A glutamate, set among aromatic residues on the C-terminal helix of Endonuclease V from Methanobacterium subterraneum, distinguished this site. A 64-residue minibinder met it with an arginine, while laying one strand between strands of the target and two helices against the neighbouring surface. Nothing here was measured: every structure and every effect on binding was predicted.

Target sequence: MDNRAIAVVVVLQLGDLEILEKRTLPVELFFPYIPGFLGVREADAVISVLNTLEHDFDVLMVNGHGVMHPRGFGLACQVGVLCDVPTIGVAKRLIDGRYIKRATQRHHAIGEFQLITENNNELGAFFKGKYASVEHKMSLKNALDIVEMTSVFKTPEPIRQAYILETETFKQELRGN

Starting binder: KTFKVAAAPPNPYYPDDGDNSGMSEADQILEFLKRRFSDDDDDDDDEDDLEELEEIIKEVFKSR

The predicted pose of the binder on its target:
Amino acid sequence: MDNRAIAVVVVLQLGDLEILEKRTLPVELFFPYIPGFLGVREADAVISVLNTLEHDFDVLMVNGHGVMHPRGFGLACQVGVLCDVPTIGVAKRLIDGRYIKRATQRHHAIGEFQLITENNNELGAFFKGKYASVEHKMSLKNALDIVEMTSVFKTPEPIRQAYILETETFKQELRGN
Amino acid sequence: KTFKVAAAPPNPYYPDDGDNSGMSEADQILEFLKRRFSDDDDDDDDEDDLEELEEIIKEVFKSR
Repeated sequence: MDNRAIAVVVVLQLGDLEILEKRTLPVELFFPYIPGFLGVREADAVISVLNTLEHDFDVLMVNGHGVMHPRGFGLACQVGVLCDVPTIGVAKRLIDGRYIKRATQRHHAIGEFQLITENNNELGAFFKGKYASVEHKMSLKNALDIVEMTSVFKTPEPIRQAYILETETFKQELRGN
Repeated sequence: KTFKVAAAPPNPYYPDDGDNSGMSEADQILEFLKRRFSDDDDDDDDEDDLEELEEIIKEVFKSR
């Protein structure tokens, strides 16, 4: 009982943000929690629910860090590499423990953003209250385009719709008990 | 040719994380949502976040 969870996934069309597919999957998290290795259990859950999809997709957004994670390889990287899909991480804050630099840059769709680097390596960007990072098979320029094109609210619409689905599933579980 | 974006929350949720039997269903749902928006941050005063939360609440309760 303490190890069960519900994984969700949504697939949206980029231009009009039409929802093409929604899936939920009850899962059990058998892998032990290891401090500093937070993404191992969650990666398995994400991969499992992705395998229930009938639609393909061109990019995966994950609410969490990948290359900006203190270990340089967070959940977004793990899922992107294991599934071999282009992946973007989006989060509201950085996880402490890294030396990074910020530089103001311009993007044709966003305007000004803070480029985030470590030792001259581009890790991602901060703009409009959120961090976007490139995790696998994705350029930063394209990631910023996709994040901006999906940001009706601060939270990109694919992630926002996943939260709605998750909450609807929680609501249904409350009623089933 | 359409470009498709998938999203999955990185932290699948679990049933025991809302064992507040004294709360109404609506309050339990609101508490669940607030944890997603308040998870380890301090932007509770951000009007954009409050507006976004309100819209999610409307969507969730619309599906009754």

Each step made substitutions in the parent, the best binder up to that point.

The first step combined p.Pro12Lys and p.Leu33Arg. In the binder's strand, Pro12 had rested on target Ala5, Ala7 and Ala45; in its first helix, Leu33 had touched target Thr167. With the parent as the baseline, the pair lowered predicted affinity. Lys12 made a backbone hydrogen bond to target Ile6, and Arg33 a salt bridge to that glutamate, Glu166. These may not have repaid the loss of proline's nonpolar contacts, though neither substitution was tested alone.

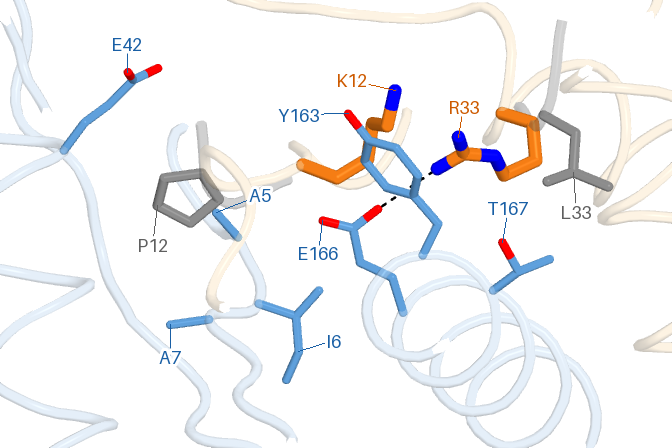
The p.Pro12Lys and p.Leu33Arg sites, with old side chains gray, new ones orange, and target residues including Ala5, Ile6, Glu166 and Thr167 blue. Only one of the repeated predictions is pictured each time, with dashes for its possible hydrogen bonds; the text counts only contacts that most of the models share.

Next came p.Lys4Glu, p.Ala7Gly and p.Pro10Asn, all in the strand. Lys4 had paired with target Asp56, Ala7 had touched target Pro158 and Ile159, and Pro10 had met target Asn63 and Leu75. The modeled complex suggested essentially no change in binding, and the parent stayed. The salt bridge and alanine packing disappeared, perhaps offset by new backbone hydrogen bonds to target Asn63.

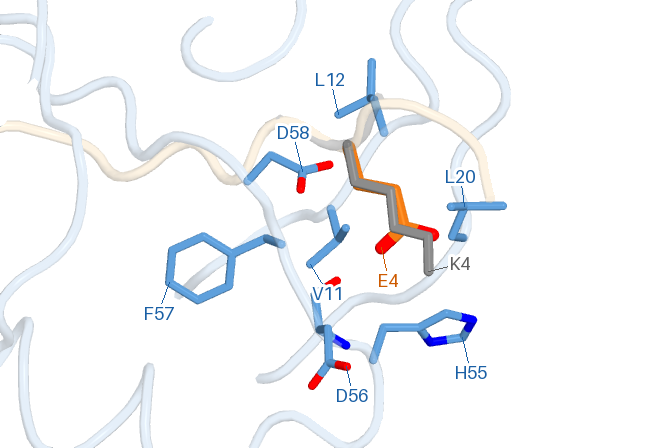
The p.Lys4Glu site with target Leu20, Asp56, Phe57 and Asp58.

The third step joined p.Ala7Gly to p.Ala8Gly and p.Pro10Ile, again altering positions 7 and 10, along with an alanine that had lain against target Val9 and Val46. Versus the parent, this variant was predicted to be the stronger binder, and all three substitutions were carried forward. Gly8 bonded to the backbone of target Met61, while Ile10 nestled against target Val62, Leu75 and Val79. Closer strand pairing and a larger hydrophobic side chain may both have helped.

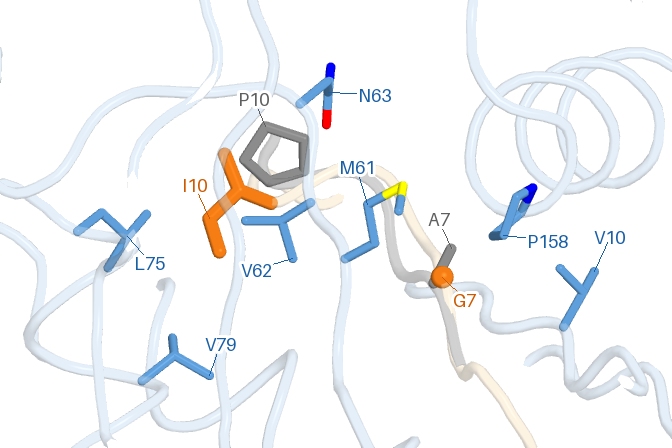
The p.Ala7Gly and p.Pro10Ile sites with target Val10, Val62, Leu75 and Val79.

The substitution p.Ala6Gly trimmed a strand residue that had touched target Phe57 and paired with the backbone of target Val59 and Met61. In computed binding, the variant was impaired. Gly6 kept only the Met61 bond, suggesting that another glycine left this parent's strand less securely seated.

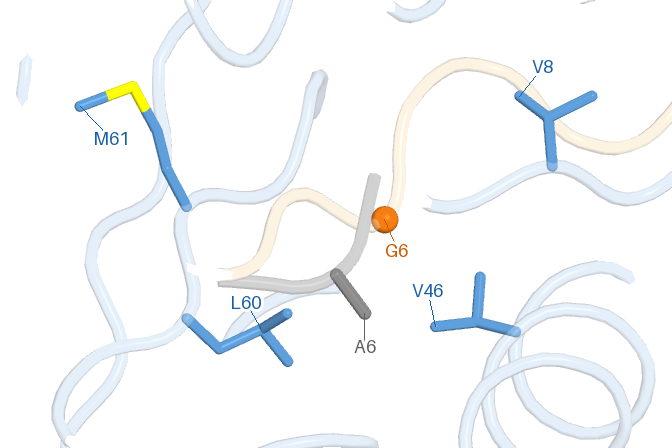
The p.Ala6Gly site with target Val8, Val46, Leu60 and Met61, the old binder overlaid on the new pose.

With p.Val5Asp, an acid replaced a strand valine that had bonded to the backbone of target Leu12 amid target Leu14, Val59, Met61 and Pro158. The prediction classed this mutant as strongly affinity-reducing. Asp5 held no lasting contact, the binder shifted, and its neighbouring residues lost contacts too. The likely cause was the cost of burying a carboxylate in a nonpolar pocket.

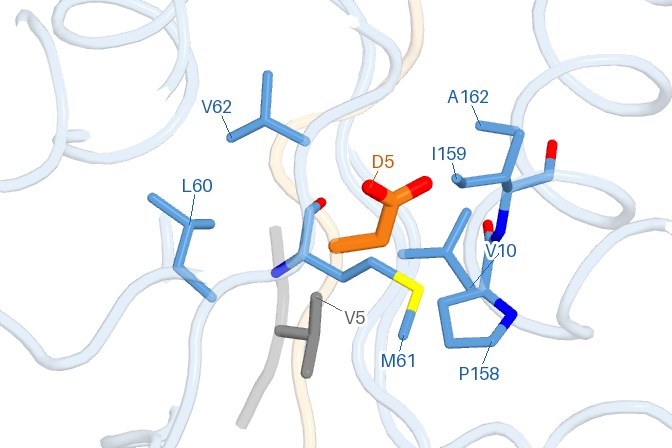
The p.Val5Asp site with target Val10, Met61 and Pro158, the old binder overlaid on the new pose.

The sixth step introduced p.Pro12Trp, p.Arg36Tyr and p.Arg64Tyr. Pro12 had touched the target's alanine cluster and Glu42, Arg36 in the first helix had paired with target Glu166, and the terminal Arg64 had grazed target Lys171 and Arg175. Against the parent baseline, the set sharply lowered predicted affinity. Trp12 bonded to the backbone of target Ile6, Tyr36 reached target Thr155, and Tyr64 leaned on target Lys171 and Arg175. Losing the proline's packing and the Arg36 salt bridge plausibly outweighed these gains.

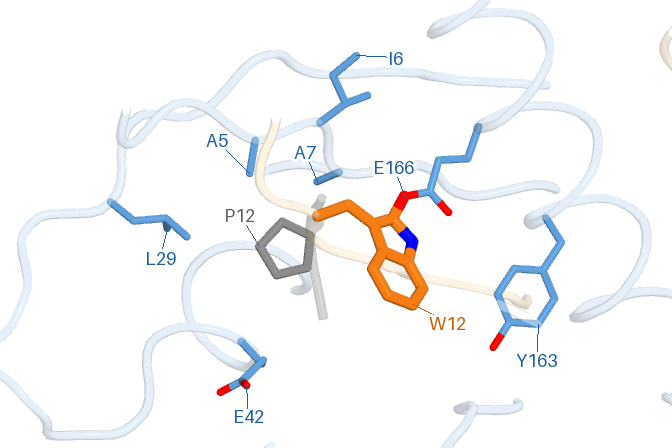
The p.Pro12Trp site with target Ala5, Ile6, Ala7, Glu42 and Glu166.

Then p.Pro9Thr replaced a strand proline lying against target Val8 and Ala162. The modeled complex suggested tighter binding, and the variant became the parent. Thr9 paired with the backbone of target Val8, hydrogen-bonded to target Glu166, and touched target Ile159, Ala162 and Tyr163; binder Ile10 moved toward target Glu42 and Val46. Threonine has the backbone NH that proline lacks, plus a hydroxyl, which probably let it serve both strand and helix.

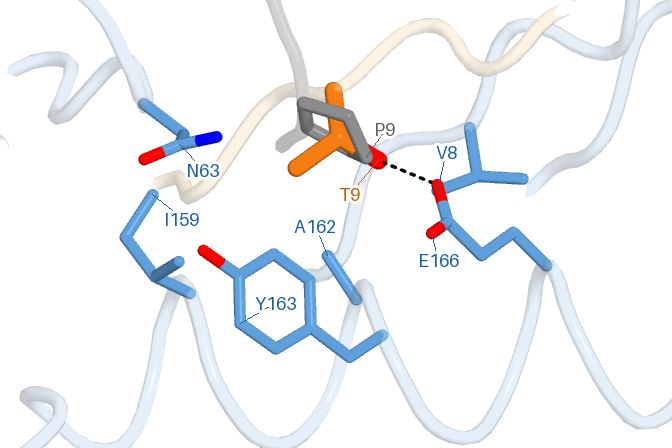
The p.Pro9Thr site with target Val8, Ile159, Ala162, Tyr163 and Glu166.

In the binder's second helix, p.Glu52Leu altered a residue that had touched target Phe153 and Arg160 and hydrogen-bonded to the backbone and side chain of target Thr155. Versus the parent, the variant was expected to be much the weaker binder. Leu52 lay against target Thr155, Arg160 and Tyr163, but nonpolar contact apparently could not replace the carboxylate's hydrogen bonds.

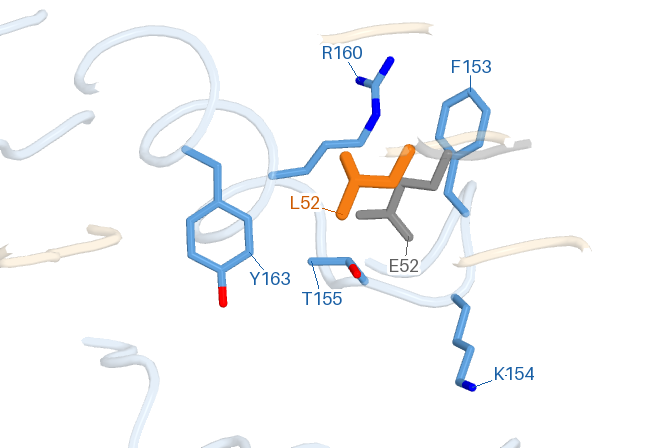
The p.Glu52Leu site with target Phe153, Thr155, Arg160 and Tyr163.

The ninth step, p.Leu33Ser, shortened a first-helix residue that by now only brushed target Thr167. Predicted binding was severely impaired. Ser33 brushed the same residue, so its direct contacts did not explain the loss. Leucine may have supported the binder's own fold.

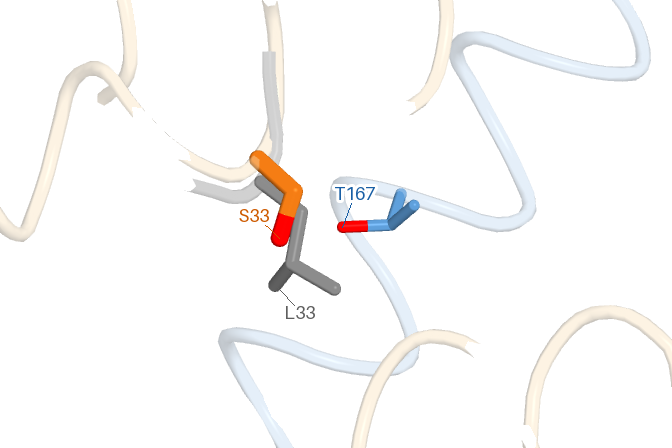
The p.Leu33Ser site beside target Thr167.

The substitution p.Asp49Pro fell in the second helix, where Asp49 had formed salt bridges with target Lys92 and Lys154. The mutant was computed to be strongly affinity-reducing. It could not be reliably placed on the target. Proline both removes the charge and tends to disrupt helices, and either effect could have been responsible.

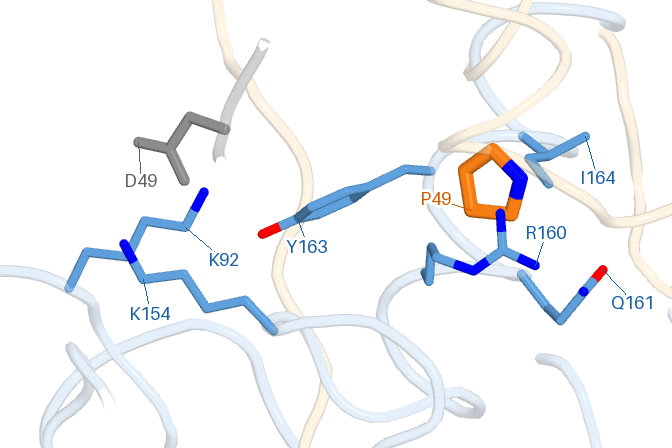
The p.Asp49Pro variant overlaid on the earlier pose, with target Lys92, Lys154 and Arg160.

The next step paired p.Glu25Ala with p.Glu52Tyr. In the first helix, Glu25 had formed a salt bridge with target Arg175, while Glu52 had held target Thr155. Taking the parent as the baseline, the pair greatly lowered predicted affinity. No dependable arrangement of the complex emerged. Removing both carboxylates from their partners was a plausible cause, though their shares could not be separated.

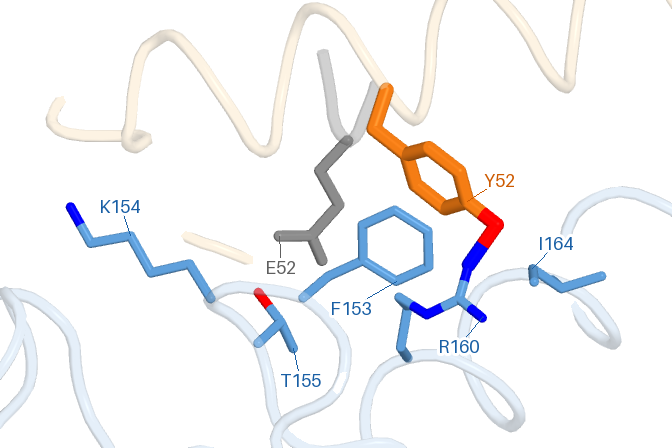
The p.Glu52Tyr site with target Phe153, Lys154, Thr155 and Arg160.

Then came p.Leu33Trp, p.Phe37Tyr and p.Glu52Arg. Leu33 had skimmed target Thr167, the loop residue Phe37 had rested on target Tyr163, and Glu52 had bonded to target Thr155. The modeling suggested far looser binding than the parent's. The binder's position was again uncertain. Arginine near target Lys154 and Arg160 may have been repelled, although either aromatic substitution could also have contributed.

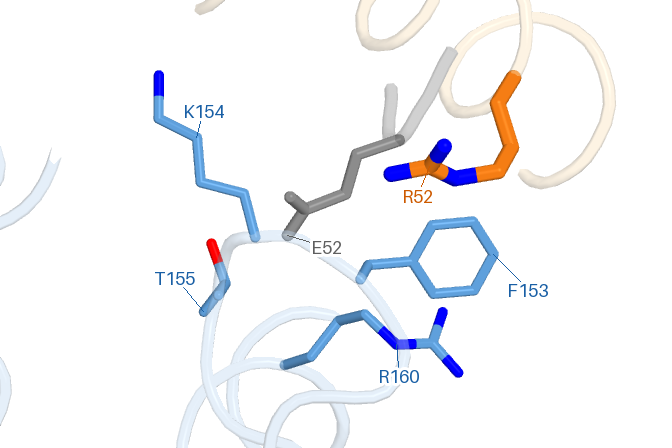
The p.Glu52Arg site overlaid on the earlier pose, with target Phe153, Lys154, Thr155 and Arg160.

The thirteenth step combined p.Asn11Glu and p.Arg64Asp. In the strand, Asn11 had hydrogen-bonded to target Glu166 and the backbone of target Ile6; Arg64 had no stable partner. Versus the parent, the variant was predicted to bind more strongly, and both substitutions were kept. Asp64 formed salt bridges with target Lys171 and Arg175. Glu11 preserved the backbone bond but brought a like charge near target Glu166. The terminal charge reversal seemed the likelier source of the gain, but no variant isolated it.

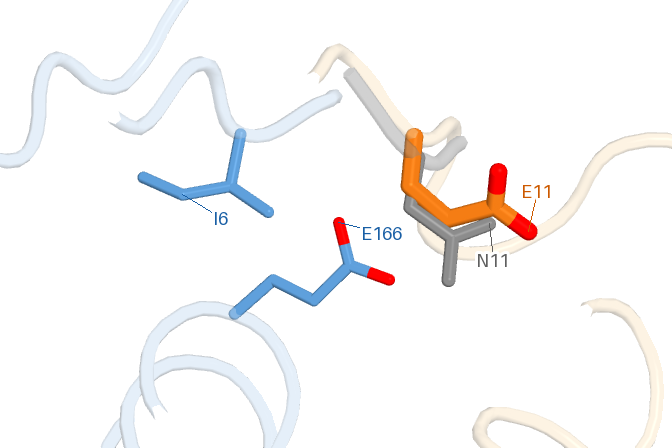
The p.Asn11Glu site with target Ile6 and Glu166.

In the loop preceding the strand, p.Phe3Ile replaced a ring that had touched target Leu14, Asp58, Val59 and Ile146. Modeled binding was about unchanged, and phenylalanine stayed. Ile3 still touched target Leu14 and Asp58 and kept its backbone bond to the former, suggesting that the ring's extra reach added little.

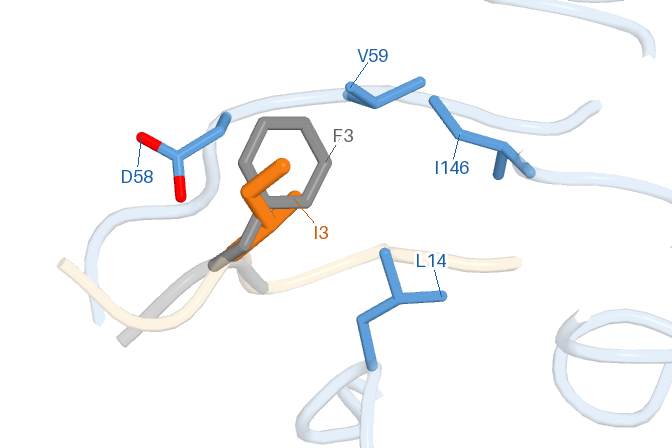
The p.Phe3Ile site with target Leu14, Asp58, Val59 and Ile146.

With p.Gln28Met, a nonpolar side chain replaced a first-helix glutamine lying against target Leu174. The prediction classed the mutant as affinity-neutral, and it was not retained. Met28 made the same contact, so the amide was probably dispensable.

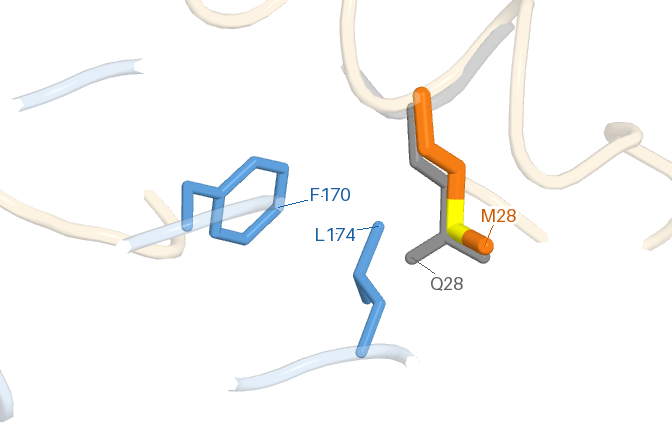
The p.Gln28Met site with target Phe170 and Leu174.

Next, p.Ala6Gly returned alongside p.Ser38Thr. Ala6 had still touched target Phe57, and the loop residue Ser38 had hydrogen-bonded to target Arg93. The pair kept predicted affinity near the parent's baseline and was not carried forward. Both contacts vanished, but this time Gly6 kept its backbone bonds to both target Val59 and Met61. That intact pairing might explain the tolerance, although the parent and the accompanying substitution also differed from the earlier attempt.

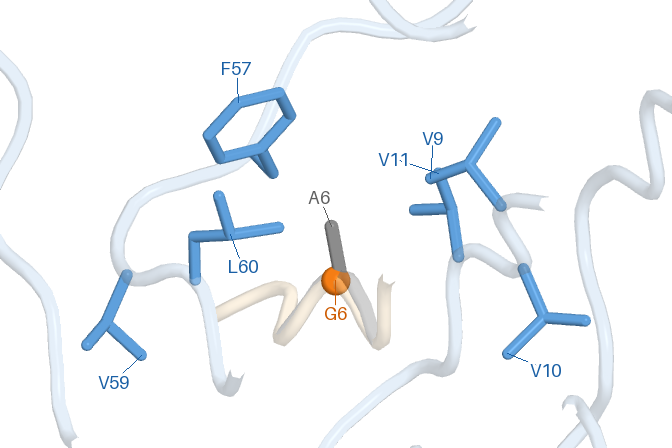
The p.Ala6Gly site with target Val9, Phe57, Val59 and Leu60.

The substitution p.Glu51Ala shortened a second-helix residue that had only grazed target Phe153. The modeled complex suggested no appreciable change in binding, and the parent stayed. Ala51 made no persistent contact, consistent with a position at the margin of the interface.

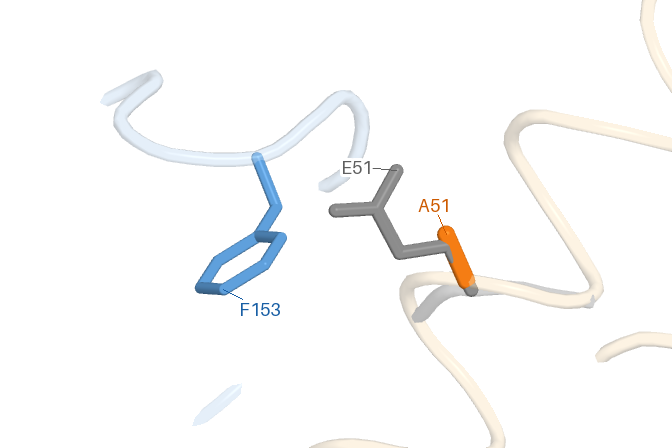
The p.Glu51Ala site beside target Phe153.

The best design overall came from the thirteenth step and carried p.Ala7Gly, p.Ala8Gly, p.Pro9Thr, p.Pro10Ile, p.Asn11Glu and p.Arg64Asp. Its interface was modeled with confidence, and it was predicted to bind far better than the starting binder.

Final binder: KTFKVAGGTIEPYYPDDGDNSGMSEADQILEFLKRRFSDDDDDDDDEDDLEELEEIIKEVFKSD

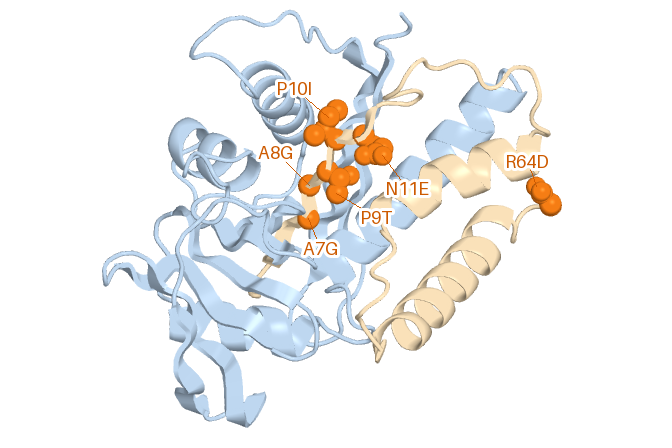
The whole final complex, with the target pale blue, the binder pale orange, and side chains that differ from the start as orange spheres.

The predictions favored a binder strand whose backbone paired with the target on both sides. Along it, they favored nonpolar valine at position 5, threonine over proline at 9, and, as a set, glycines at 7 and 8 with isoleucine at 10. Alanine was the safer choice at 6. Elsewhere on the binder, they favored carboxylates facing the target's donors and positive charges: Glu52 at target Thr155 most clearly, and with less certainty Asp49 at target Lys92 and Lys154, and Asp64 at target Lys171 and Arg175. Binder positions 3, 28 and 51 tolerated the replacements tried. The changes to avoid, by these predictions, were a buried charge at 5, a small polar residue in place of Leu33, proline at 49 and loss of the carboxylate at 52, with caution also due at Pro12, Glu25 and Arg36, which were replaced only in combinations that fared worse.